User: The target is a histidine kinase from Negativicoccus succinicivorans.

Target sequence: MAEATKAKALKEYFEANHPGIFQVEEIGDEIHTHVFRSHIQTEGQSLPTALFVDDTIYVMIRVQVATGALKEKNEEQVLTYLNEQNRSYKVFKYFLDEEGNIFLDACVPTTDDDFNPELIRVILDVMVGHLTENYSGLMKKIWA

Starting nanobody, numbered sequentially along the chain: EVQLVESGGGLVQAGGSLRLSCVASGISIRYYRMAWYRQPPGNERDWVATIDGDMTLYADSVKGRFTVSRDNAKNTLYLQMNSLEPEDTATYYCWDLFTNIWGQGTLVTVSS

Co-folded model of the target and the binder:
Amino acid sequence: MAEATKAKALKEYFEANHPGIFQVEEIGDEIHTHVFRSHIQTEGQSLPTALFVDDTIYVMIRVQVATGALKEKNEEQVLTYLNEQNRSYKVFKYFLDEEGNIFLDACVPTTDDDFNPELIRVILDVMVGHLTENYSGLMKKIWA
Amino acid sequence: EVQLVESGGGLVQAGGSLRLSCVASGISIRYYRMAWYRQPPGNERDWVATIDGDMTLYADSVKGRFTVSRDNAKNTLYLQMNSLEPEDTATYYCWDLFTNIWGQGTLVTVSS
């Protein structure tokens, strides 16, 4: 079983090409999970962002887009908006949890042999571009 | 605000059992990778167990004795600890991977 092959490759890629953009933590579990932490900046907000890379075939990207988004009167409006976004874009999905958090997730299935760090960067760029264009609209739906 | 609150620690004889609880607020634990860590007196925190969806993982030192689980309806993470040994003495913490939030810890003391 390969040991942290994808995490090492991704760490080397970002250090060589975009140094300092991520703080990387090894959590010490059996699947050698590495967490790449950063923030996406949009509209003066700093959105917590993490990449989860481990020995499974999945690389996860998660952005916390909002907290406290569930109000009694706004749930249908927010869910409708998120559904329209999910229908419009291929690479990522929004979801709203029961505590009122909104996340933007991308899951990249890949084996060690097929792993391409640049693809992860491209997917991140797509997510940043999307948030840059759409964050104000989402906030208007949440806070009306 | 995300909060994790551990409970269920205490004094137990070697060979005994305890169940720890971690009640979460501010996040729905269903959608998060969560873990238990422990910090033995005078030592660093060590990973104990992880739960993420259907995946559960255990440190070698606790395999077969400890079980991590959760009740999504109660937003609560559990650690069932059986066949406890004095070496299991530690403060136990629950932790959420994405938010990097820790609970306050609950002390487990296993006497010989």
């Amino acid at each position: 079983m390969a040991e942290a092959t994808k995490a090492k490759a991704l760490k080397e890629y970002f250090e060589a090409n975009h140094p300092g953009i991520f703080q990387v933590e090894e959590i010490g579990d059996e699947i050698h999970t590495h967490v790449f932490r950063s923030h996406i900046q949009t509209e003066g907000q700093s959105l917590p962002t993490a990449l989860f890379v481990d020995d499974t075939i999945y690389v996860m990207i998660r952005v916390q887009v909002a907290t406290g988004a569930l109000k009694e009167k706004n749930e249908e409006q927010v869910l409708t908006y998120l559904n329209e976004q999910n229908r419009s874009y291929k690479v990522f999905k929004y979801f709203l949890d029961e505590e009122g958090n909104i996340f933007l997730d991308a899951c990249v299935p890949t084996t060690d042999d097929d792993f391409n760090p640049e693809l992860i960067r491209v997917i991140l760029d797509v997510m940043v571009g999307h948030l840059t264009e759409n964050y104000s609209g989402l906030m208007k739906k949440i806070w009306a | 605000e995300v909060q994790l609150v551990e409970s269920g620690g205490g004094l137990v004889q070697a060979g005994g059992s305890l169940r720890l609880s971690c009640v979460a607020s501010g996040i729905s634990i269903r959608y998060y990778r969560m873990a238990w860590y422990r910090q033995p007196p005078g030592n660093e925190r060590d990973w104990v167990a992880t739960i993420d969806g259907d995946m559960t993982l255990y440190a070698d030192s606790v395999k077969g004795r400890f079980t991590v689980s959760r009740d999504n309806a109660k937003n609560t993470l559990y650690l069932q600890m059986n066949s406890l040994e004095p070496e299991d003495t530690a403060t136990y913490y629950c932790w959420d991977l994405f938010t990097n939030i820790w609970g306050q810890g609950t002390l487990v003391t296993v006497s010989s």

Advisor: All structures and effects on binding described here come from a predictive model, not from experiments.

User: The first variant combines Y32P in CDR1 with F98L in CDR3. Binder Y32 rests against target F103, while F98 lies among target P48, A50, F52, R62, Q64 and F103, its backbone hydrogen-bonded to R37. What happens?

Advisor: The pair is predicted to destabilize the complex severely, and the binder has no reliable placement. Leucine may underfill the site and proline may distort CDR1, but their effects cannot be separated.

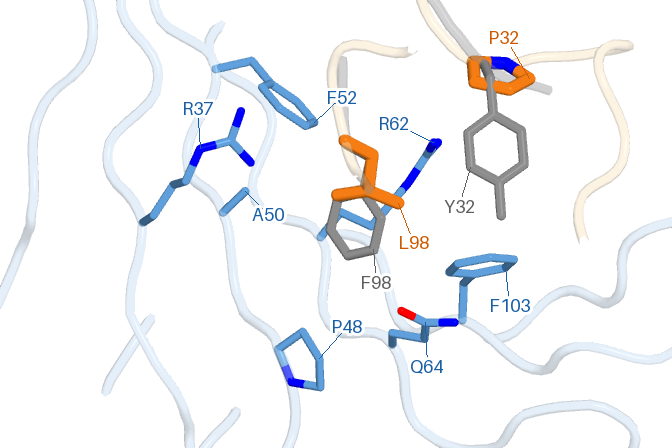
F98L and Y32P near target R37, F52, R62 and F103, with old side chains gray, new ones orange and target residues blue. Dashes in these pictures mark polar contacts in a single prediction; some don't hold up in repeat predictions, and the text doesn't count them.

User: What about N100Q alone? This CDR3 asparagine leans against target R37.

Advisor: It is predicted to bind far worse, again without a trustworthy pose. Glutamine is only one methylene longer, so space may be tight, but no contacts are available to explain so large a drop.

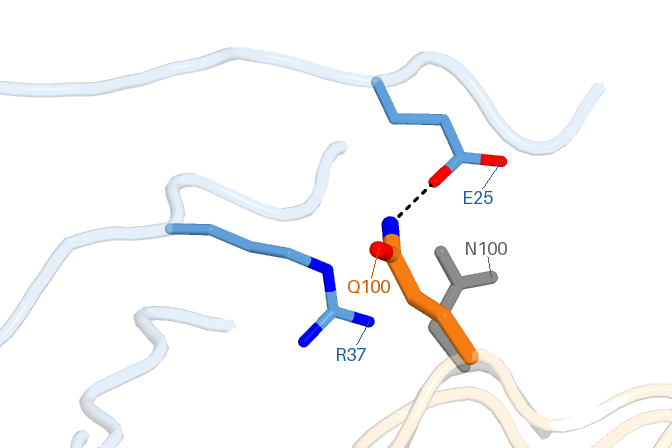
N100Q beside target E25 and R37.

User: Suppose that position takes N100W, along with R30N in CDR1, where the arginine forms a salt bridge with target E98?

Advisor: This variant is predicted to bind worse. W100 touches target E25 and R37, but N30 only grazes E98, and binder L97 loses target V35. The missing salt bridge is a plausible cost, though either edit could be responsible.

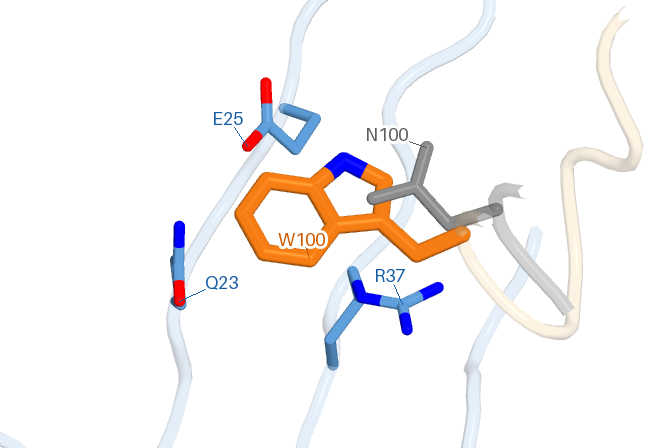
N100W with target Q23, E25 and R37.

User: Next is G26P in CDR1. The glycine's backbone hydrogen-bonds to target N101.

Advisor: Proline is predicted to destabilize the complex. The hydrogen bond disappears, leaving faint contact with target E99 and N101. Proline has no amide hydrogen and restricts the backbone, which probably suits this spot poorly.

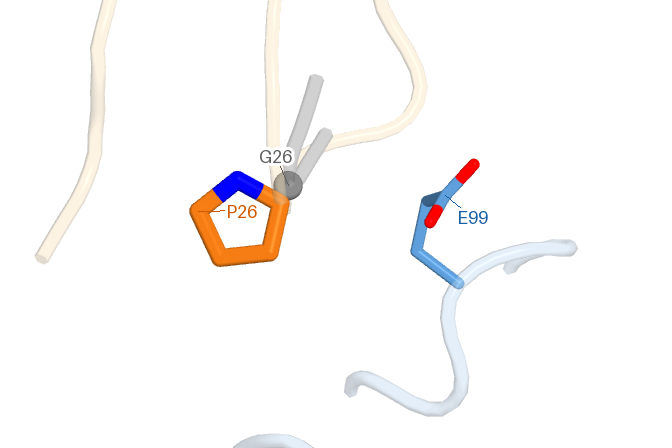
G26P near target E99.

User: And T50K in CDR2, where the threonine hardly reaches target D29?

Advisor: The prediction is for worse binding. K50 gains a salt bridge with target D29 and a hydrogen bond to T33, but binder R33 loses its own bond to T33 and its salt bridge with target D54. The lysine seems to displace a neighbor with the same charge.

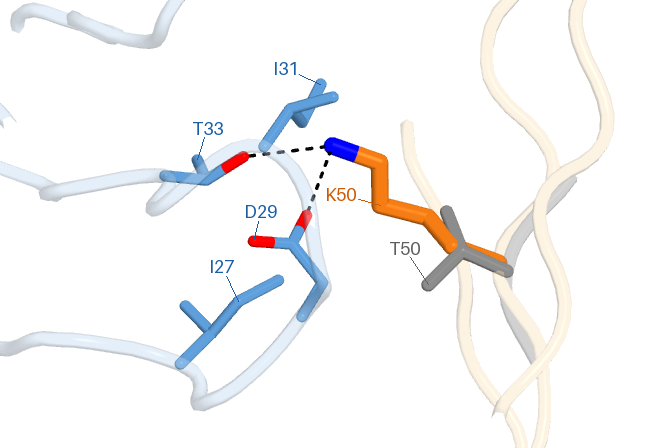
T50K among target I27, D29, I31 and T33.

User: How does Y58L fare? This CDR2 tyrosine only brushes target E30.

Advisor: It is predicted to stabilize the complex and becomes the incumbent. Leucine is just as remote from target E30, so the contacts do not explain the gain.

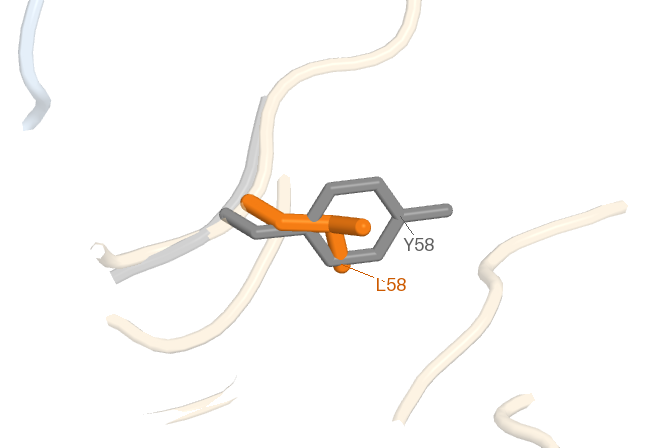
Y58L, with no target residue close enough to be drawn.

User: Now come Y31F in CDR1 and M55F in CDR2. Binder Y31 lies against target F95, D97 and E98, hydrogen-bonding to E98 and, through its backbone, to R62. Binder M55 touches target I31.

Advisor: Together they are predicted to bind better, and both join Y58L in the incumbent. F31 keeps target F95, D97 and R62 but gives up E98, which binder S28 now nestles against. F55 still meets target I31, while binder K63 loses a salt bridge with target E30. The tyrosine hydroxyl appears dispensable, and a ring may cover I31 better than flexible methionine, but neither edit can claim the gain alone.

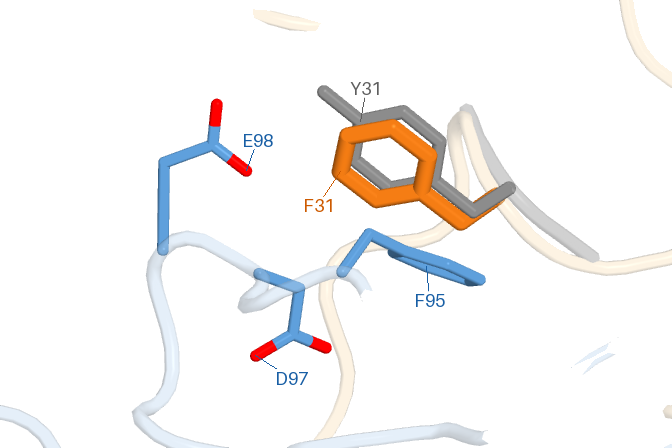
Y31F beside target F95, D97 and E98.

User: What about G26K with N100K? Binder G26 has its backbone bond to target N101, and N100 adjoins target R37.

Advisor: The two lysines are predicted to destabilize the complex relative to the incumbent. K26 preserves the backbone bond, but K100 puts a positive charge beside target R37, and binder L97 slips from target V35 and F52 toward I27. Repulsion may contribute, although neutral replacements for N100 also appear in losing variants, so size could matter too.

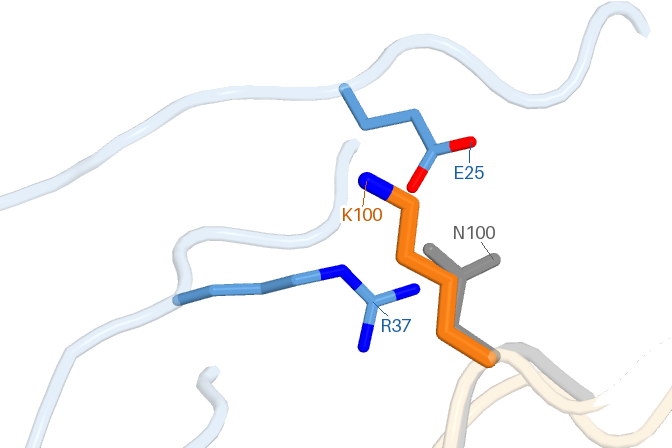
N100K next to target E25 and R37.

User: Then F55I with L97I? Binder F55 covers target I31. L97, in CDR3, touches target V35 and F52 and makes a backbone hydrogen bond to R37.

Advisor: This pair is predicted to bind worse. I55 has no lasting hold on the target. I97 keeps target F52 and R37 but trades V35 for I27, and binder F98 loses target F103. Isoleucine branches close to the backbone and may have the wrong reach or shape at either position.

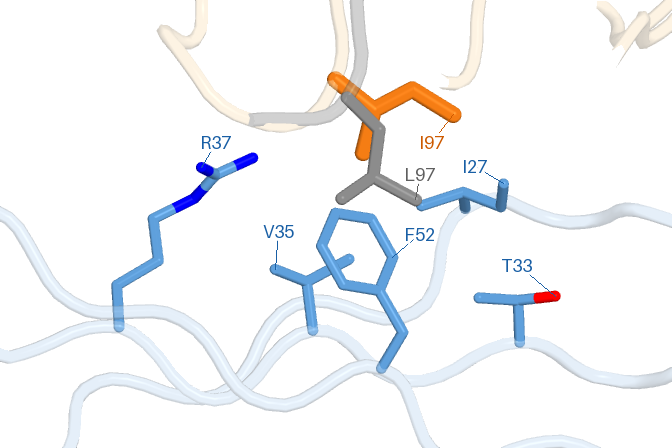
L97I among target I27, V35, R37 and F52.

User: What does R33I do? This CDR1 arginine lies against target F52 and forms a salt bridge with D54.

Advisor: The edit is predicted to destabilize the complex. Isoleucine retains target F52 but cannot pair with D54. Binder F55 also loses target I31, and L97 loses V35 and F52. Arginine probably fits because it offers both a hydrocarbon stem and a charged tip.

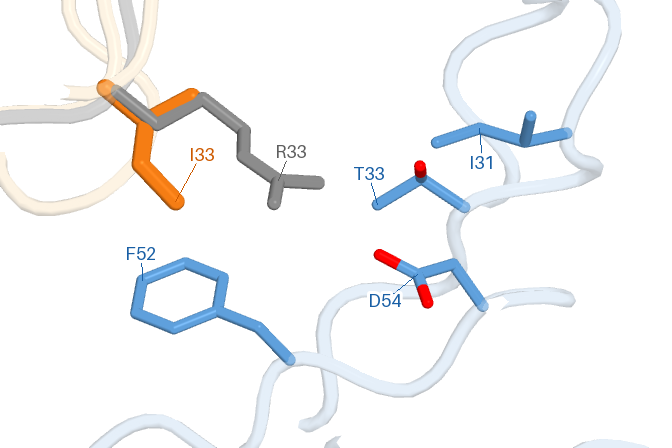
R33I with target I31, T33, F52 and D54.

User: And Y32N by itself, replacing the ring that meets target F103?

Advisor: Predicted binding is essentially unchanged, so the incumbent stays. N32 hydrogen-bonds to target R62 instead, while binder S28 loses its bonds to the backbone of target E98 and E99. The gains and losses may roughly cancel.

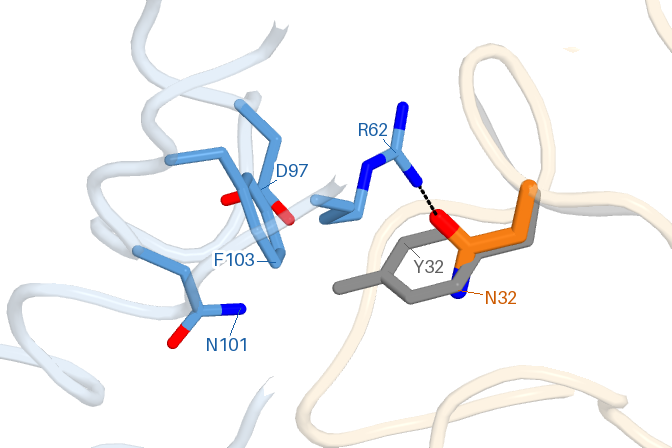
Y32N near target R62, D97, N101 and F103.

User: What if Y32N comes with R33F? The original residues contact target F103 and target F52 and D54, respectively.

Advisor: That variant is predicted to bind far worse, and no dependable arrangement emerges. Since Y32N alone is neutral, suspicion falls on R33F or on the combination. A rigid, uncharged ring cannot supply the salt bridge to target D54.

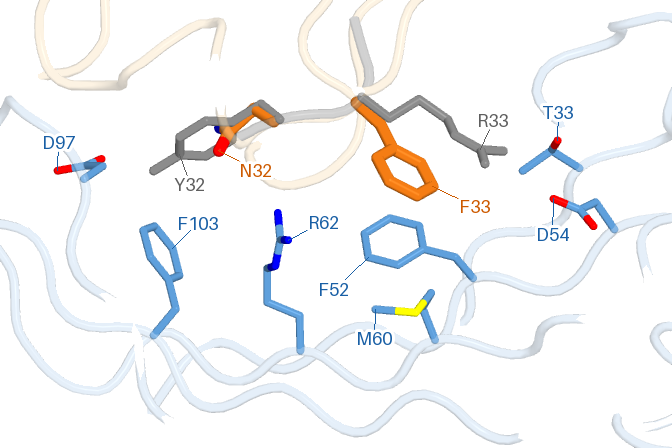
R33F and Y32N with target F52, D54, R62 and F103.

User: Consider Y32V with F98Q. Binder Y32 touches target F103, and in the incumbent F98 sits among target P48, A50, R62, Q64 and F103, with its backbone bond to R37.

Advisor: These edits are predicted to destabilize the complex greatly. V32 merely skims target R62. Q98 keeps the backbone bond and contact with R62 but leaves the rest of the pocket. Losing the phenylalanine's broad nonpolar surface is a likely cause, though valine may share the blame.

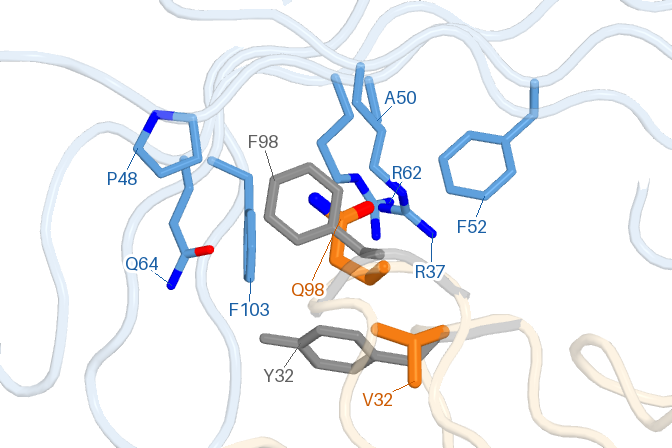
F98Q and Y32V around target P48, A50, R62, Q64 and F103.

User: How about F98D in that same pocket, together with S28N in CDR1? Binder S28 tucks against target D97 and E98, making hydrogen bonds along the stretch from D97 to E99.

Advisor: Much worse binding is predicted. D98 forms a salt bridge with target R62, touches F52 and bonds through its backbone to Q64, but abandons R37, P48, A50 and F103. N28 keeps only part of serine's network. A charge pair seems a poor substitute for filling the pocket, although the edits are not isolated.

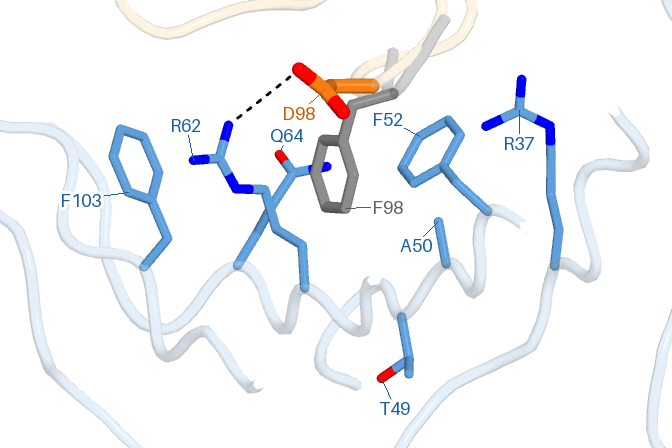
F98D among target R37, A50, F52, R62, Q64 and F103.

User: And R33Y with T50N? Binder R33 engages target F52 and D54, while T50 has only slight contact with target D29.

Advisor: The combination is predicted to destabilize the complex sharply. N50 hydrogen-bonds to target D29, but Y33 leaves F52 and D54 and scarcely reaches D29, I31 and T33. Binder F55 loses target I31 as well. As with the other replacements for R33, the missing salt bridge is a likely cost, though T50N may contribute.

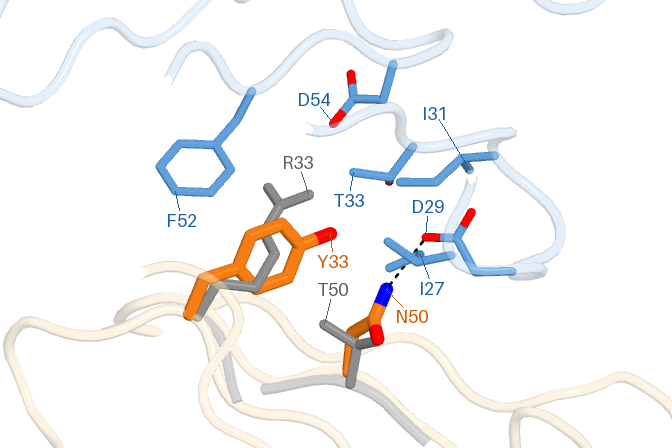
R33Y and T50N near target D29, I31, T33, F52 and D54.

User: Which design is best overall?

Advisor: The incumbent carrying Y31F, M55F and Y58L is predicted to bind far better than the start, with a confidently modelled interface.

Final sequence: EVQLVESGGGLVQAGGSLRLSCVASGISIRFYRMAWYRQPPGNERDWVATIDGDFTLLADSVKGRFTVSRDNAKNTLYLQMNSLEPEDTATYYCWDLFTNIWGQGTLVTVSS

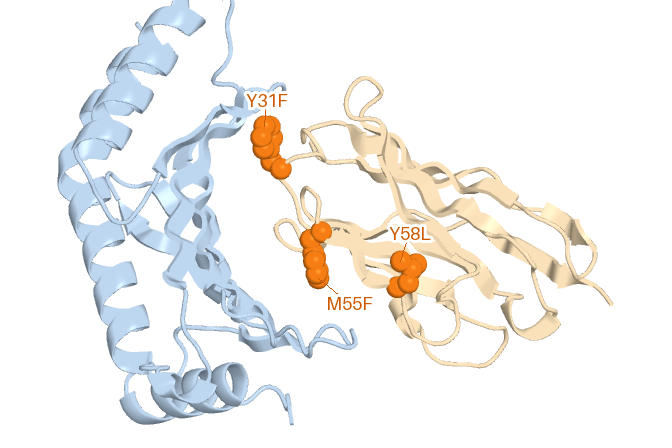
The final complex, with the target pale blue, the binder pale orange and the side chains changed by Y31F, M55F and Y58L as orange spheres.

User: What does this target want from a binder?

Advisor: The predictions favor nonpolar side chains against its strands, supported by well-placed charges. In CDR3, that means F98 in the pocket around target P48, A50, R62 and F103, L97 against target V35 and F52, and a compact, neutral N100 beside target R37. The evidence for F98 and L97 comes only from paired edits.

In CDR1, they favor R33 spanning target F52 and D54, a G26 backbone able to bond to target N101 and, less certainly, small polar S28 and positive R30 at the acidic loop around target E98. Phenylalanines at binder 31 and 55 do well together, facing target F95 and I31. Leucine is preferred at binder 58 for reasons the contacts leave open, and binder 32 accepts tyrosine or asparagine.

The predictions argue against proline at binder 26, larger residues at 100, smaller or polar residues at 98, and uncharged residues at 33. They also discourage adding a salt bridge, as lysine at binder 50 does, at the expense of an existing one.